A binder for this site has to cover nonpolar side chains on a set of helices while also satisfying the charged and polar groups among them, which are costly to bury without a partner. The target is a putative RNA polymerase sigma factor from Deinococcus, possibly just one domain of it, and the binder is a nanobody.

Target sequence: MRASTEMSTLSDAELLCALAQNELEALRELHRRYARLLYAMAERSKVPDPEARVQETWLQIMRQAHCHASTSLEARMWLIGTAQRVLMPQEQRLATSALLTA

Starting nanobody: QVQLQESGGGTVQPGGSLKLSCSAAPEIYSRISAMGWFRQAPGQEREFVAGIILGLGLPYYADSVKGRFTISRDNAMNAVYLQMNSVKAEDTAVYYCAAARRSVLSDDPDEYDYWGQGTQVTVSS

Modelled complex:
């Protein structure tokens, strides 16, 4: 009972930690907190398919949640930074991705 | 001009199983990001049952159906399914398919942009 019904009381950092442990209720609570902000960011970026970019952002948050603990960023800034990277123009994203995998 | 089409409704015994389907017209399926199911019994408000974010495959359930119902998607068929297991008398309702252009993990019917006409599910012995 304890973990899943109390997600609304956890900090963003605790939610990212839970998501890194595959607790998908943490994703649902992060989505509740951040979905409107991510849509606003995508609309302001004028990307051609803002919903696809928002969905890609959530995939990256899921994939990289375990990395947050090794940074000094506050969880909110980490989440926003992830969104900003995904919302970069496609040419910049491909160049950045190639550097990270090289 | 049907945008969402439900099928699979019918009569089922308590404890039995039933599978509902909802197909979306191809032109709206490319524009929607979430689909789900609501239900309405006579004299009651529509109540959220289950939803899924299509791009993530992330399901969401009302507490009353958790562990008994499973929502799934088939992007090739432009469809979602609701597998109803261990059905109870209180599951008797008209079931409505709903879809939203934005990813929605909400039980608020006002956040959904498209609605089907409904399919009757009756749980009776």
């Amino acid at each position: 009972m304890r973990a899943s019904t109390e997600m609304s009381t956890l900090s963003d950092a605790e939610l990212l930690c839970a998501l890194a442990q595959n607790e998908l209720e943490a994703l649902r609570e992060l989505h509740r907190r951040y979905a409107r902000l991510l849509y606003a960011m995508a609309e302001r970026s004028k990307v051609p398919d803002p919903e696809a970019r928002v969905q890609e952002t959530w995939l990256q948050i899921m994939r990289q949640a375990h990395c947050h603990a090794s940074t000094s960023l506050e969880a909110r800034m980490w989440l926003i930074g992830t969104a900003q990277r995904v919302l970069m123009p496609q040419e910049q994203r491909l160049a950045t991705s190639a550097l990270l995998t090289a | 001009q049907v945008q969402l089409q439900e099928s699979g409704g019918g009569t089922v015994q308590p404890g039995g199983s039933l599978k509902l389907s909802c197909s979306a017209a191809p032109e709206i399926y490319s524009r929607i990001s979430a689909m789900g199911w609501f239900r309405q019994a006579p004299g009651q408000e529509r109540e959220f049952v289950a939803g899924i974010i299509l791009g993530l495959g992330l399901p969401y359930y009302a507490d009353s159906v958790k562990g008994r119902f499973t929502i799934s998607r088939d992007n090739a068929m432009n469809a979602v399914y609701l597998q109803m297991n261990s059905v109870k008398a209180e599951d008797t309702a008209v079931y409505y398919c709903a879809a939203a252009r934005r990813s929605v993990l909400s039980d608020d019917p006002d956040e959904y942009d498209y609605w089907g006409q409904g399919t009757q599910v009756t749980v009776s012995s």

All structures and binding changes here are computed predictions, not measurements. Numbering runs sequentially along each chain, not by an antibody scheme, and residues are the binder's unless marked as the target's.

At the start, CDR2 supplies nonpolar contacts: I53 lies against target H31, L56 against target W58 and L59, and L58 against target L27. S33 in CDR1 hydrogen-bonds to target E51, and R102 in CDR3 pairs with target E43. Each design is built on the best so far, the template, and compared with it.

Begin with G to S at position 55, V to L at position 104 and S to T at position 106: predicted binding goes up. In CDR2, S55 hydrogen-bonds to target Q55, which glycine only grazes. In CDR3, L104 reaches target H31 and W58, where valine has no steady contact, and position 106 stays unengaged. The pose also shifts, pairing R101 with target E51 and separating E111 from target R36. No single mutation can take the credit, and all three enter the template.

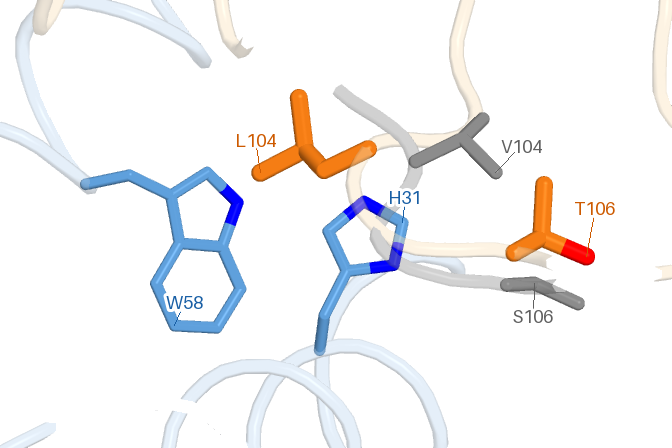
V to L at position 104 and S to T at position 106 with target H31 and W58, the old binder laid onto the new pose (old side chains gray, new orange, target residues blue). Dashes in these pictures mark polar contacts in a single prediction; the description keeps to bonds found in a majority of the models.

For S to N at position 33, binding probably deteriorates sharply. The template's serine rests against target Q55, whereas the asparagine design cannot be placed with confidence. There may be too little room for an amide.

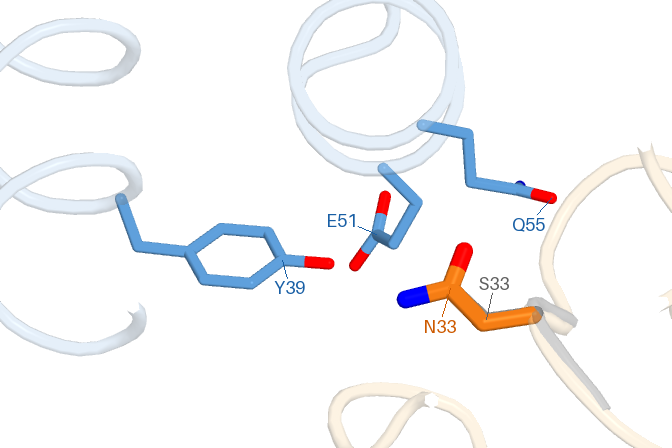
S to N at position 33, laid onto the template's pose, with target Y39, E51 and Q55.

As for L to F at position 105 in CDR3, the nanobody is predicted to bind about as well as before. Leucine covers target L24, L27 and R28, with a backbone hydrogen bond to that arginine. Phenylalanine keeps all of this except target L24, while R102 loses a backbone hydrogen bond to target H31. The ring seems tolerated, but leucine stays.

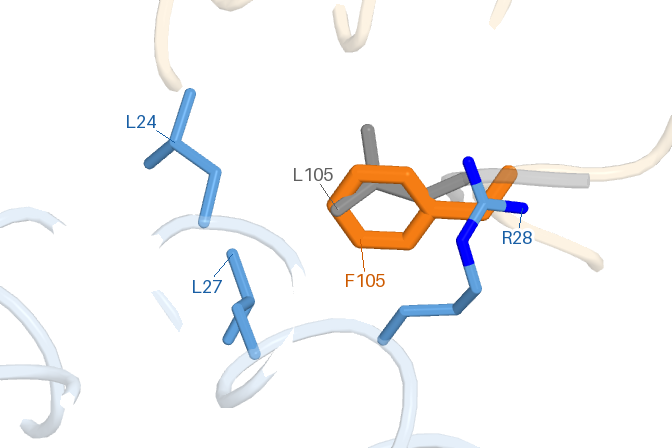
L to F at position 105, with target L24, L27 and R28.

Against the template, L to I at position 58 in CDR2 likely wins on binding. Isoleucine keeps leucine's contact with target L24 and adds target M62, although L104 slips off target W58. Branching nearer the backbone may fit this nonpolar patch better. I58 joins the template.

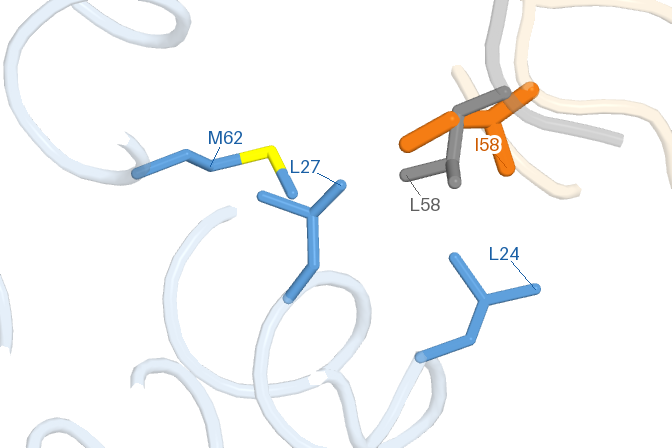
L to I at position 58, with target L24, L27 and M62.

Under S to N at position 33, now on the updated template, interaction is expected to be strongly disfavoured. Serine's contact with target Q55 again gives way to an uncertain pose, so I58 offers no rescue.

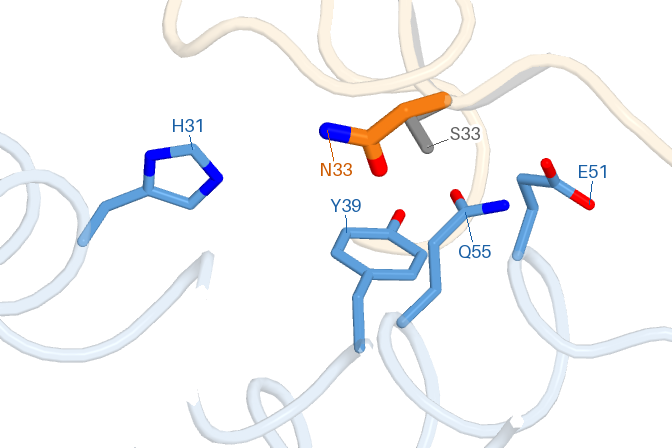
S to N at position 33, laid onto the template's pose, with target H31, Y39, E51 and Q55.

Take S to N at position 33, L to I at position 56 and L to T at position 104: predicted binding goes far down. The original residues touch target Q55, target L59 and M62, and target H31, respectively, and the new design has no reliable placement. N33 does comparable damage alone, so the other mutations cannot be judged.

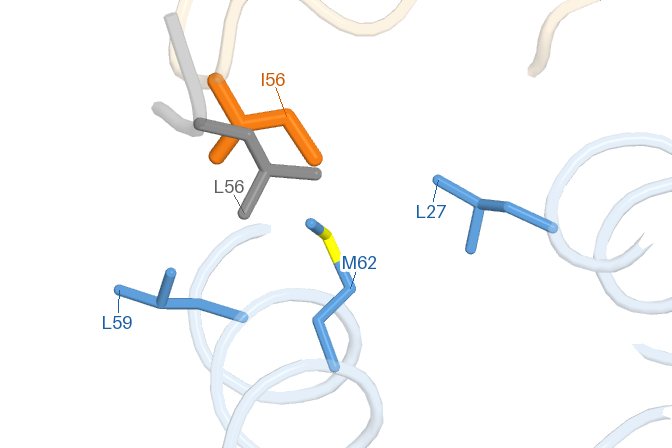
L to I at position 56, with target L27, L59 and M62.

For S to K at position 33, binding probably worsens greatly. Lysine could in principle pair with nearby target E51, yet no convincing complex emerges. As with asparagine, the space serine occupies beside target Q55 may be too tight.

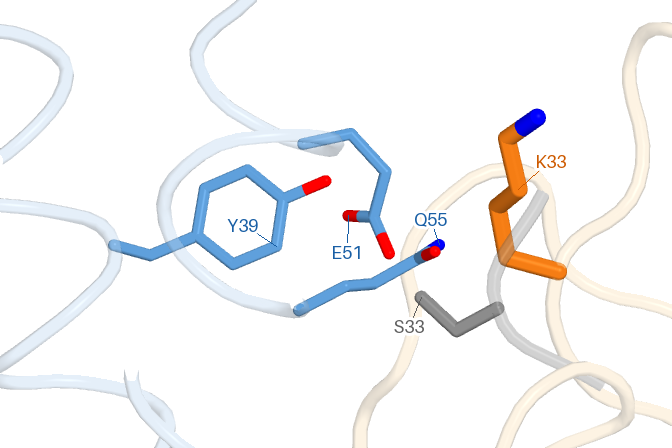
S to K at position 33, with target Y39, E51 and Q55.

As for R to E at position 31 in CDR1, the modelled nanobody ends up binding far worse. Arginine only brushes target E51, but with glutamate the pose becomes uncertain. Repulsion from target E51 and nearby target D49 is a plausible cause.

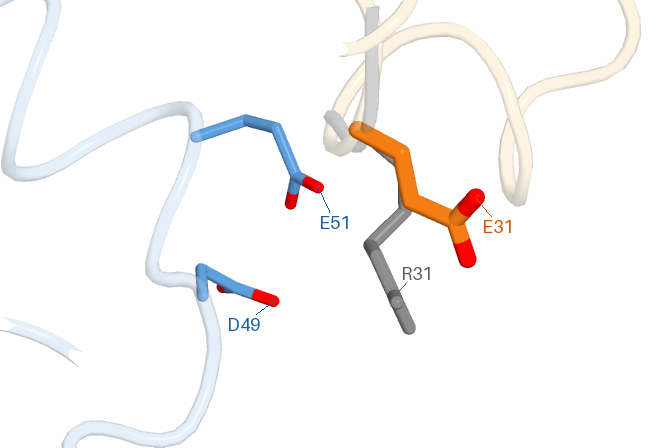
R to E at position 31, laid onto the template's pose, with target D49 and E51.

Against the template, I to F at position 53 in CDR2 likely loses by a wide margin. Isoleucine hardly meets target L27, while phenylalanine settles against target H31 and W58. However, S55 lets go of target Q55, and L105 of target L24. The ring seems to gain its contacts by disturbing others.

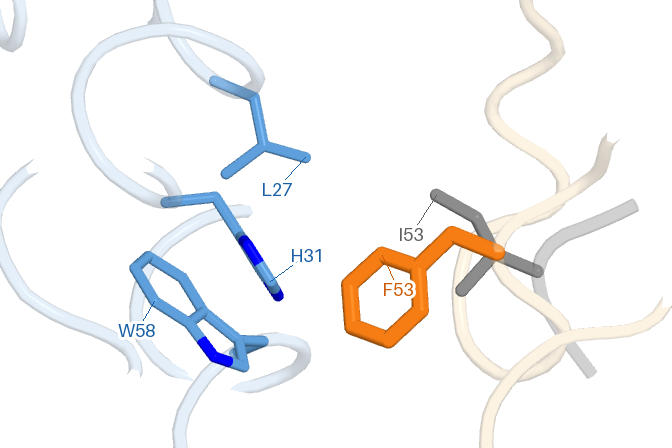
I to F at position 53, with target L27, H31 and W58.

With L to Y at position 105, interaction is predicted to be heavily disfavoured. Tyrosine still touches target L24 and R28 but loses target L27 and the backbone hydrogen bond, though L104 regains target W58. Since phenylalanine is tolerated, the added hydroxyl is the likely problem.

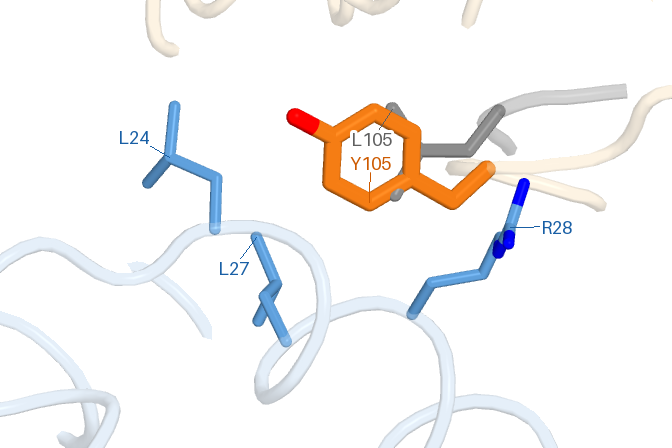
L to Y at position 105, with target L24, L27 and R28.

Consider L to F at position 54 in CDR2: computed binding drops steeply. Leucine has no lasting contact with the target, yet the phenylalanine design finds no dependable pose. The contacts do not explain this result.

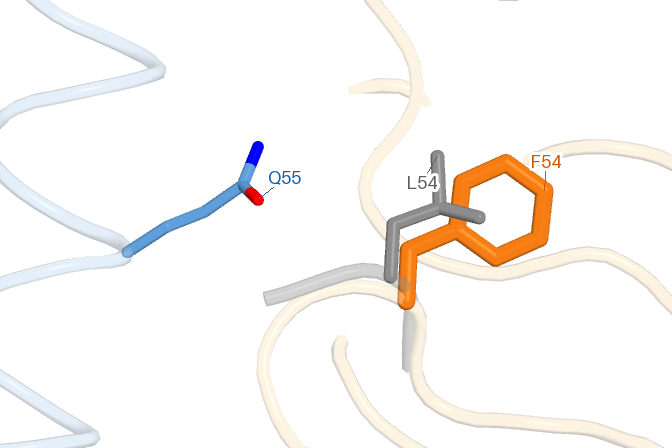
L to F at position 54, with target Q55.

For I to L at position 32, S to L at position 33 and R to K at position 101, binding probably deteriorates badly. In the template, I32 grazes target Q55, S33 rests on it, and R101 forms a salt bridge with target E51. The new pose is unresolved. Crowding at position 33 would fit the earlier designs, but is not isolated here.

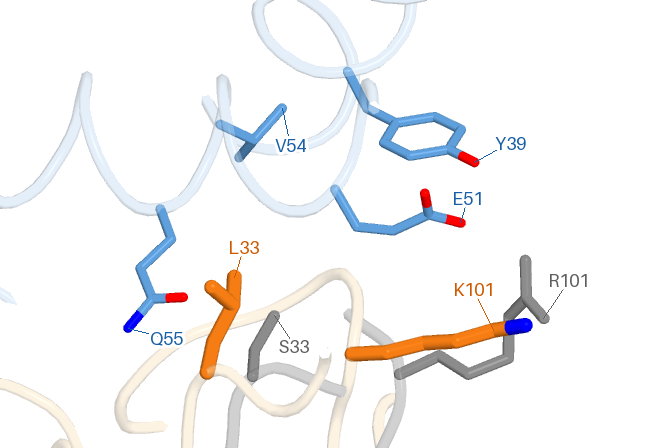
S to L at position 33 and R to K at position 101, with target Y39, E51, V54 and Q55.

As for S to G at position 55, restoring the starting residue, the nanobody is predicted to bind better. A backbone hydrogen bond to target Q55 replaces serine's contacts there, and L56 recovers target W58. Glycine may let the loop sit closer, which suggests that the first design's gain comes from its other mutations. G55 goes into the template.

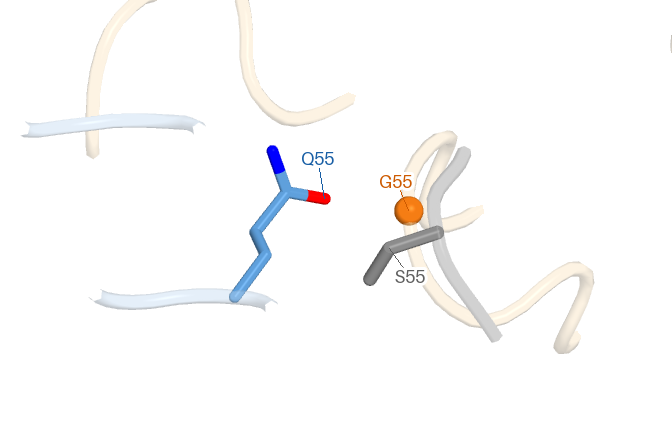
S to G at position 55, with target Q55.

Against this template, S to N at position 33, S to I at position 103 and L to I at position 105 together likely lose heavily. Beforehand, S33 meets target Q55, S103 in CDR3 skims target H31, and L105 covers target L24, L27 and R28. Afterwards no placement is trustworthy, which N33 alone could explain.

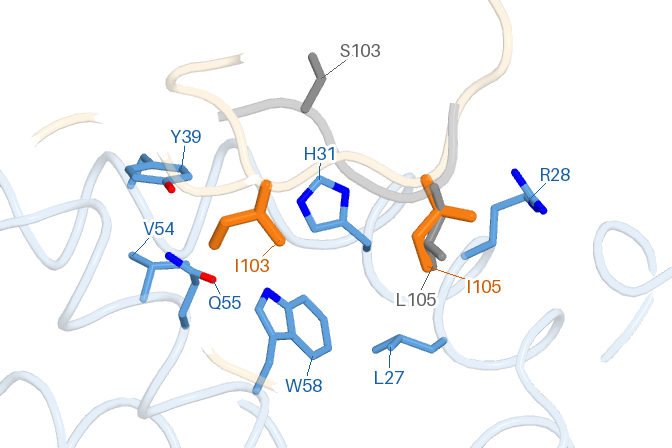
S to I at position 103 and L to I at position 105, laid onto the template's pose, with target residues including L27, R28, H31 and W58.

Under I to T at position 58, interaction is expected to be disfavoured. Threonine holds on to target L24 but loses target M62. It shares isoleucine's branching, so nonpolar reach seems to matter as well as shape.

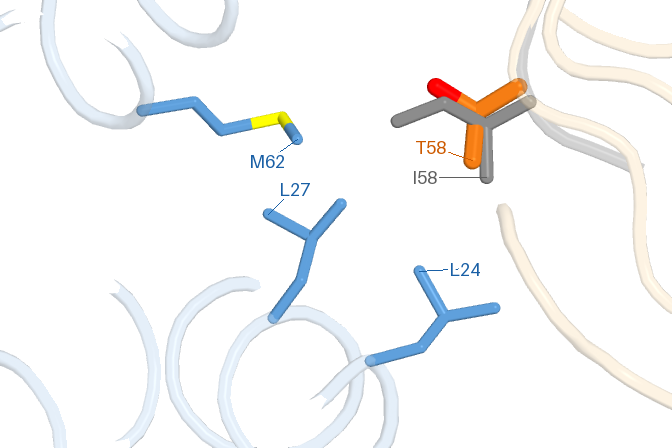
I to T at position 58, with target L24, L27 and M62.

Take L to M at position 54, L to Y at position 56 and L to Y at position 104: predicted binding falls sharply. M54 lacks leucine's faint touch on target Q55, Y56 trades target L59 for target L27, and Y104 leaves target H31 for target A35, R36 and Y39. L105 loses target L27, while Y60 and E111 gain contacts. The rings may force a poorer arrangement, but the blame cannot be apportioned.

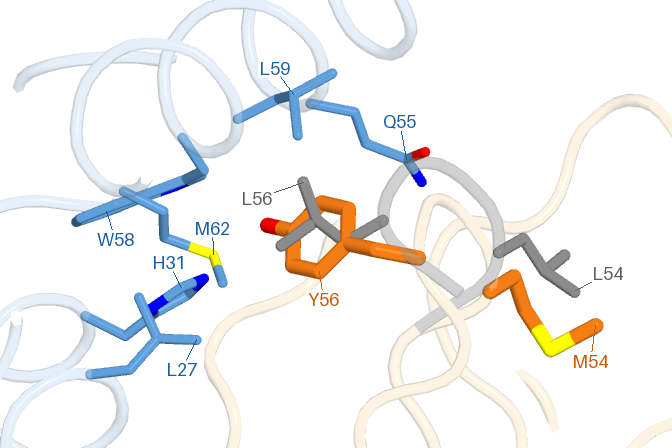
L to Y at position 56 and L to M at position 54, with target residues including L27, Q55, W58, L59 and M62.

For L to I at position 105 alone, binding probably deteriorates. Isoleucine touches target R28 and H31, giving up target L24, target L27 and the backbone hydrogen bond. Tyrosine shares the latter two losses and phenylalanine avoids them, suggesting that they are the ones that matter.

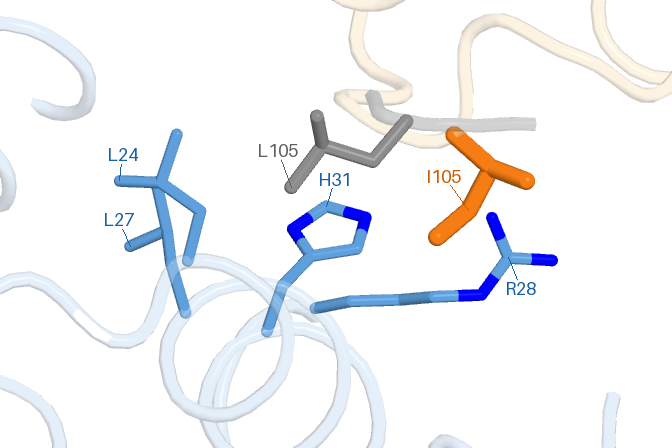
L to I at position 105, with target L24, L27, R28 and H31.

As for L to N at position 104, the modelled nanobody binds far worse. Leucine lies against target H31, while asparagine leaves the pose in doubt. The side chains are similar in size, so lost nonpolar surface is the likely reason.

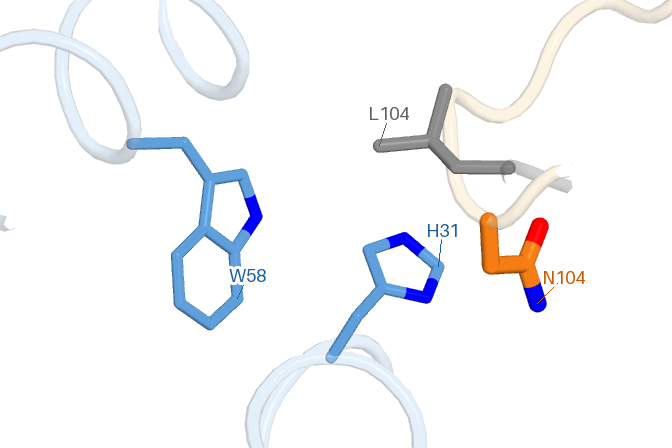
L to N at position 104, laid onto the template's pose, with target H31 and W58.

The best design overall carries L to I at position 58, V to L at position 104 and S to T at position 106. It is predicted to bind far better than the start, with moderate confidence in its interface.

Final nanobody: QVQLQESGGGTVQPGGSLKLSCSAAPEIYSRISAMGWFRQAPGQEREFVAGIILGLGIPYYADSVKGRFTISRDNAMNAVYLQMNSVKAEDTAVYYCAAARRSLLTDDPDEYDYWGQGTQVTVSS

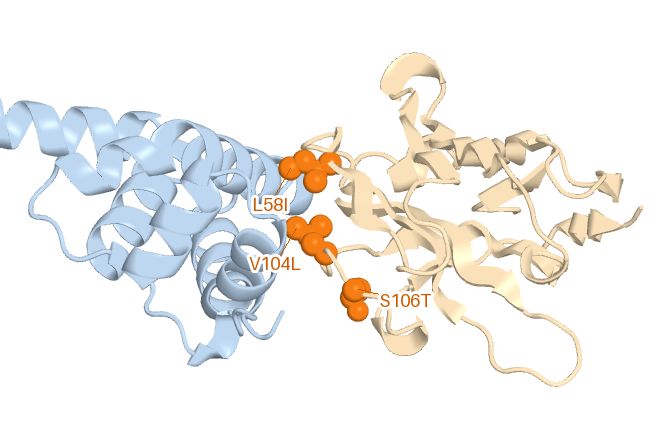
The whole final complex, with the target pale blue, the binder pale orange and side chains that differ from the start as orange spheres.

For this target, the predictions favour medium-sized aliphatic side chains: L56 on target W58, L59 and M62, I58 on target L24 and M62, L104 on target H31, and L105 on target L24, L27 and R28 with its backbone hydrogen bond intact. Beside target Q55 they favour small residues, S33 and G55. The acidic patch is met by arginines, with R31, R101 and R102 pairing with target E51, and R102 also with target E43. The predictions argue against enlarging position 33, reversing the charge at 31, placing polar residues at 58 or 104, and using phenylalanine at 53 or 54. At 105 they tolerate phenylalanine but disfavour tyrosine and isoleucine.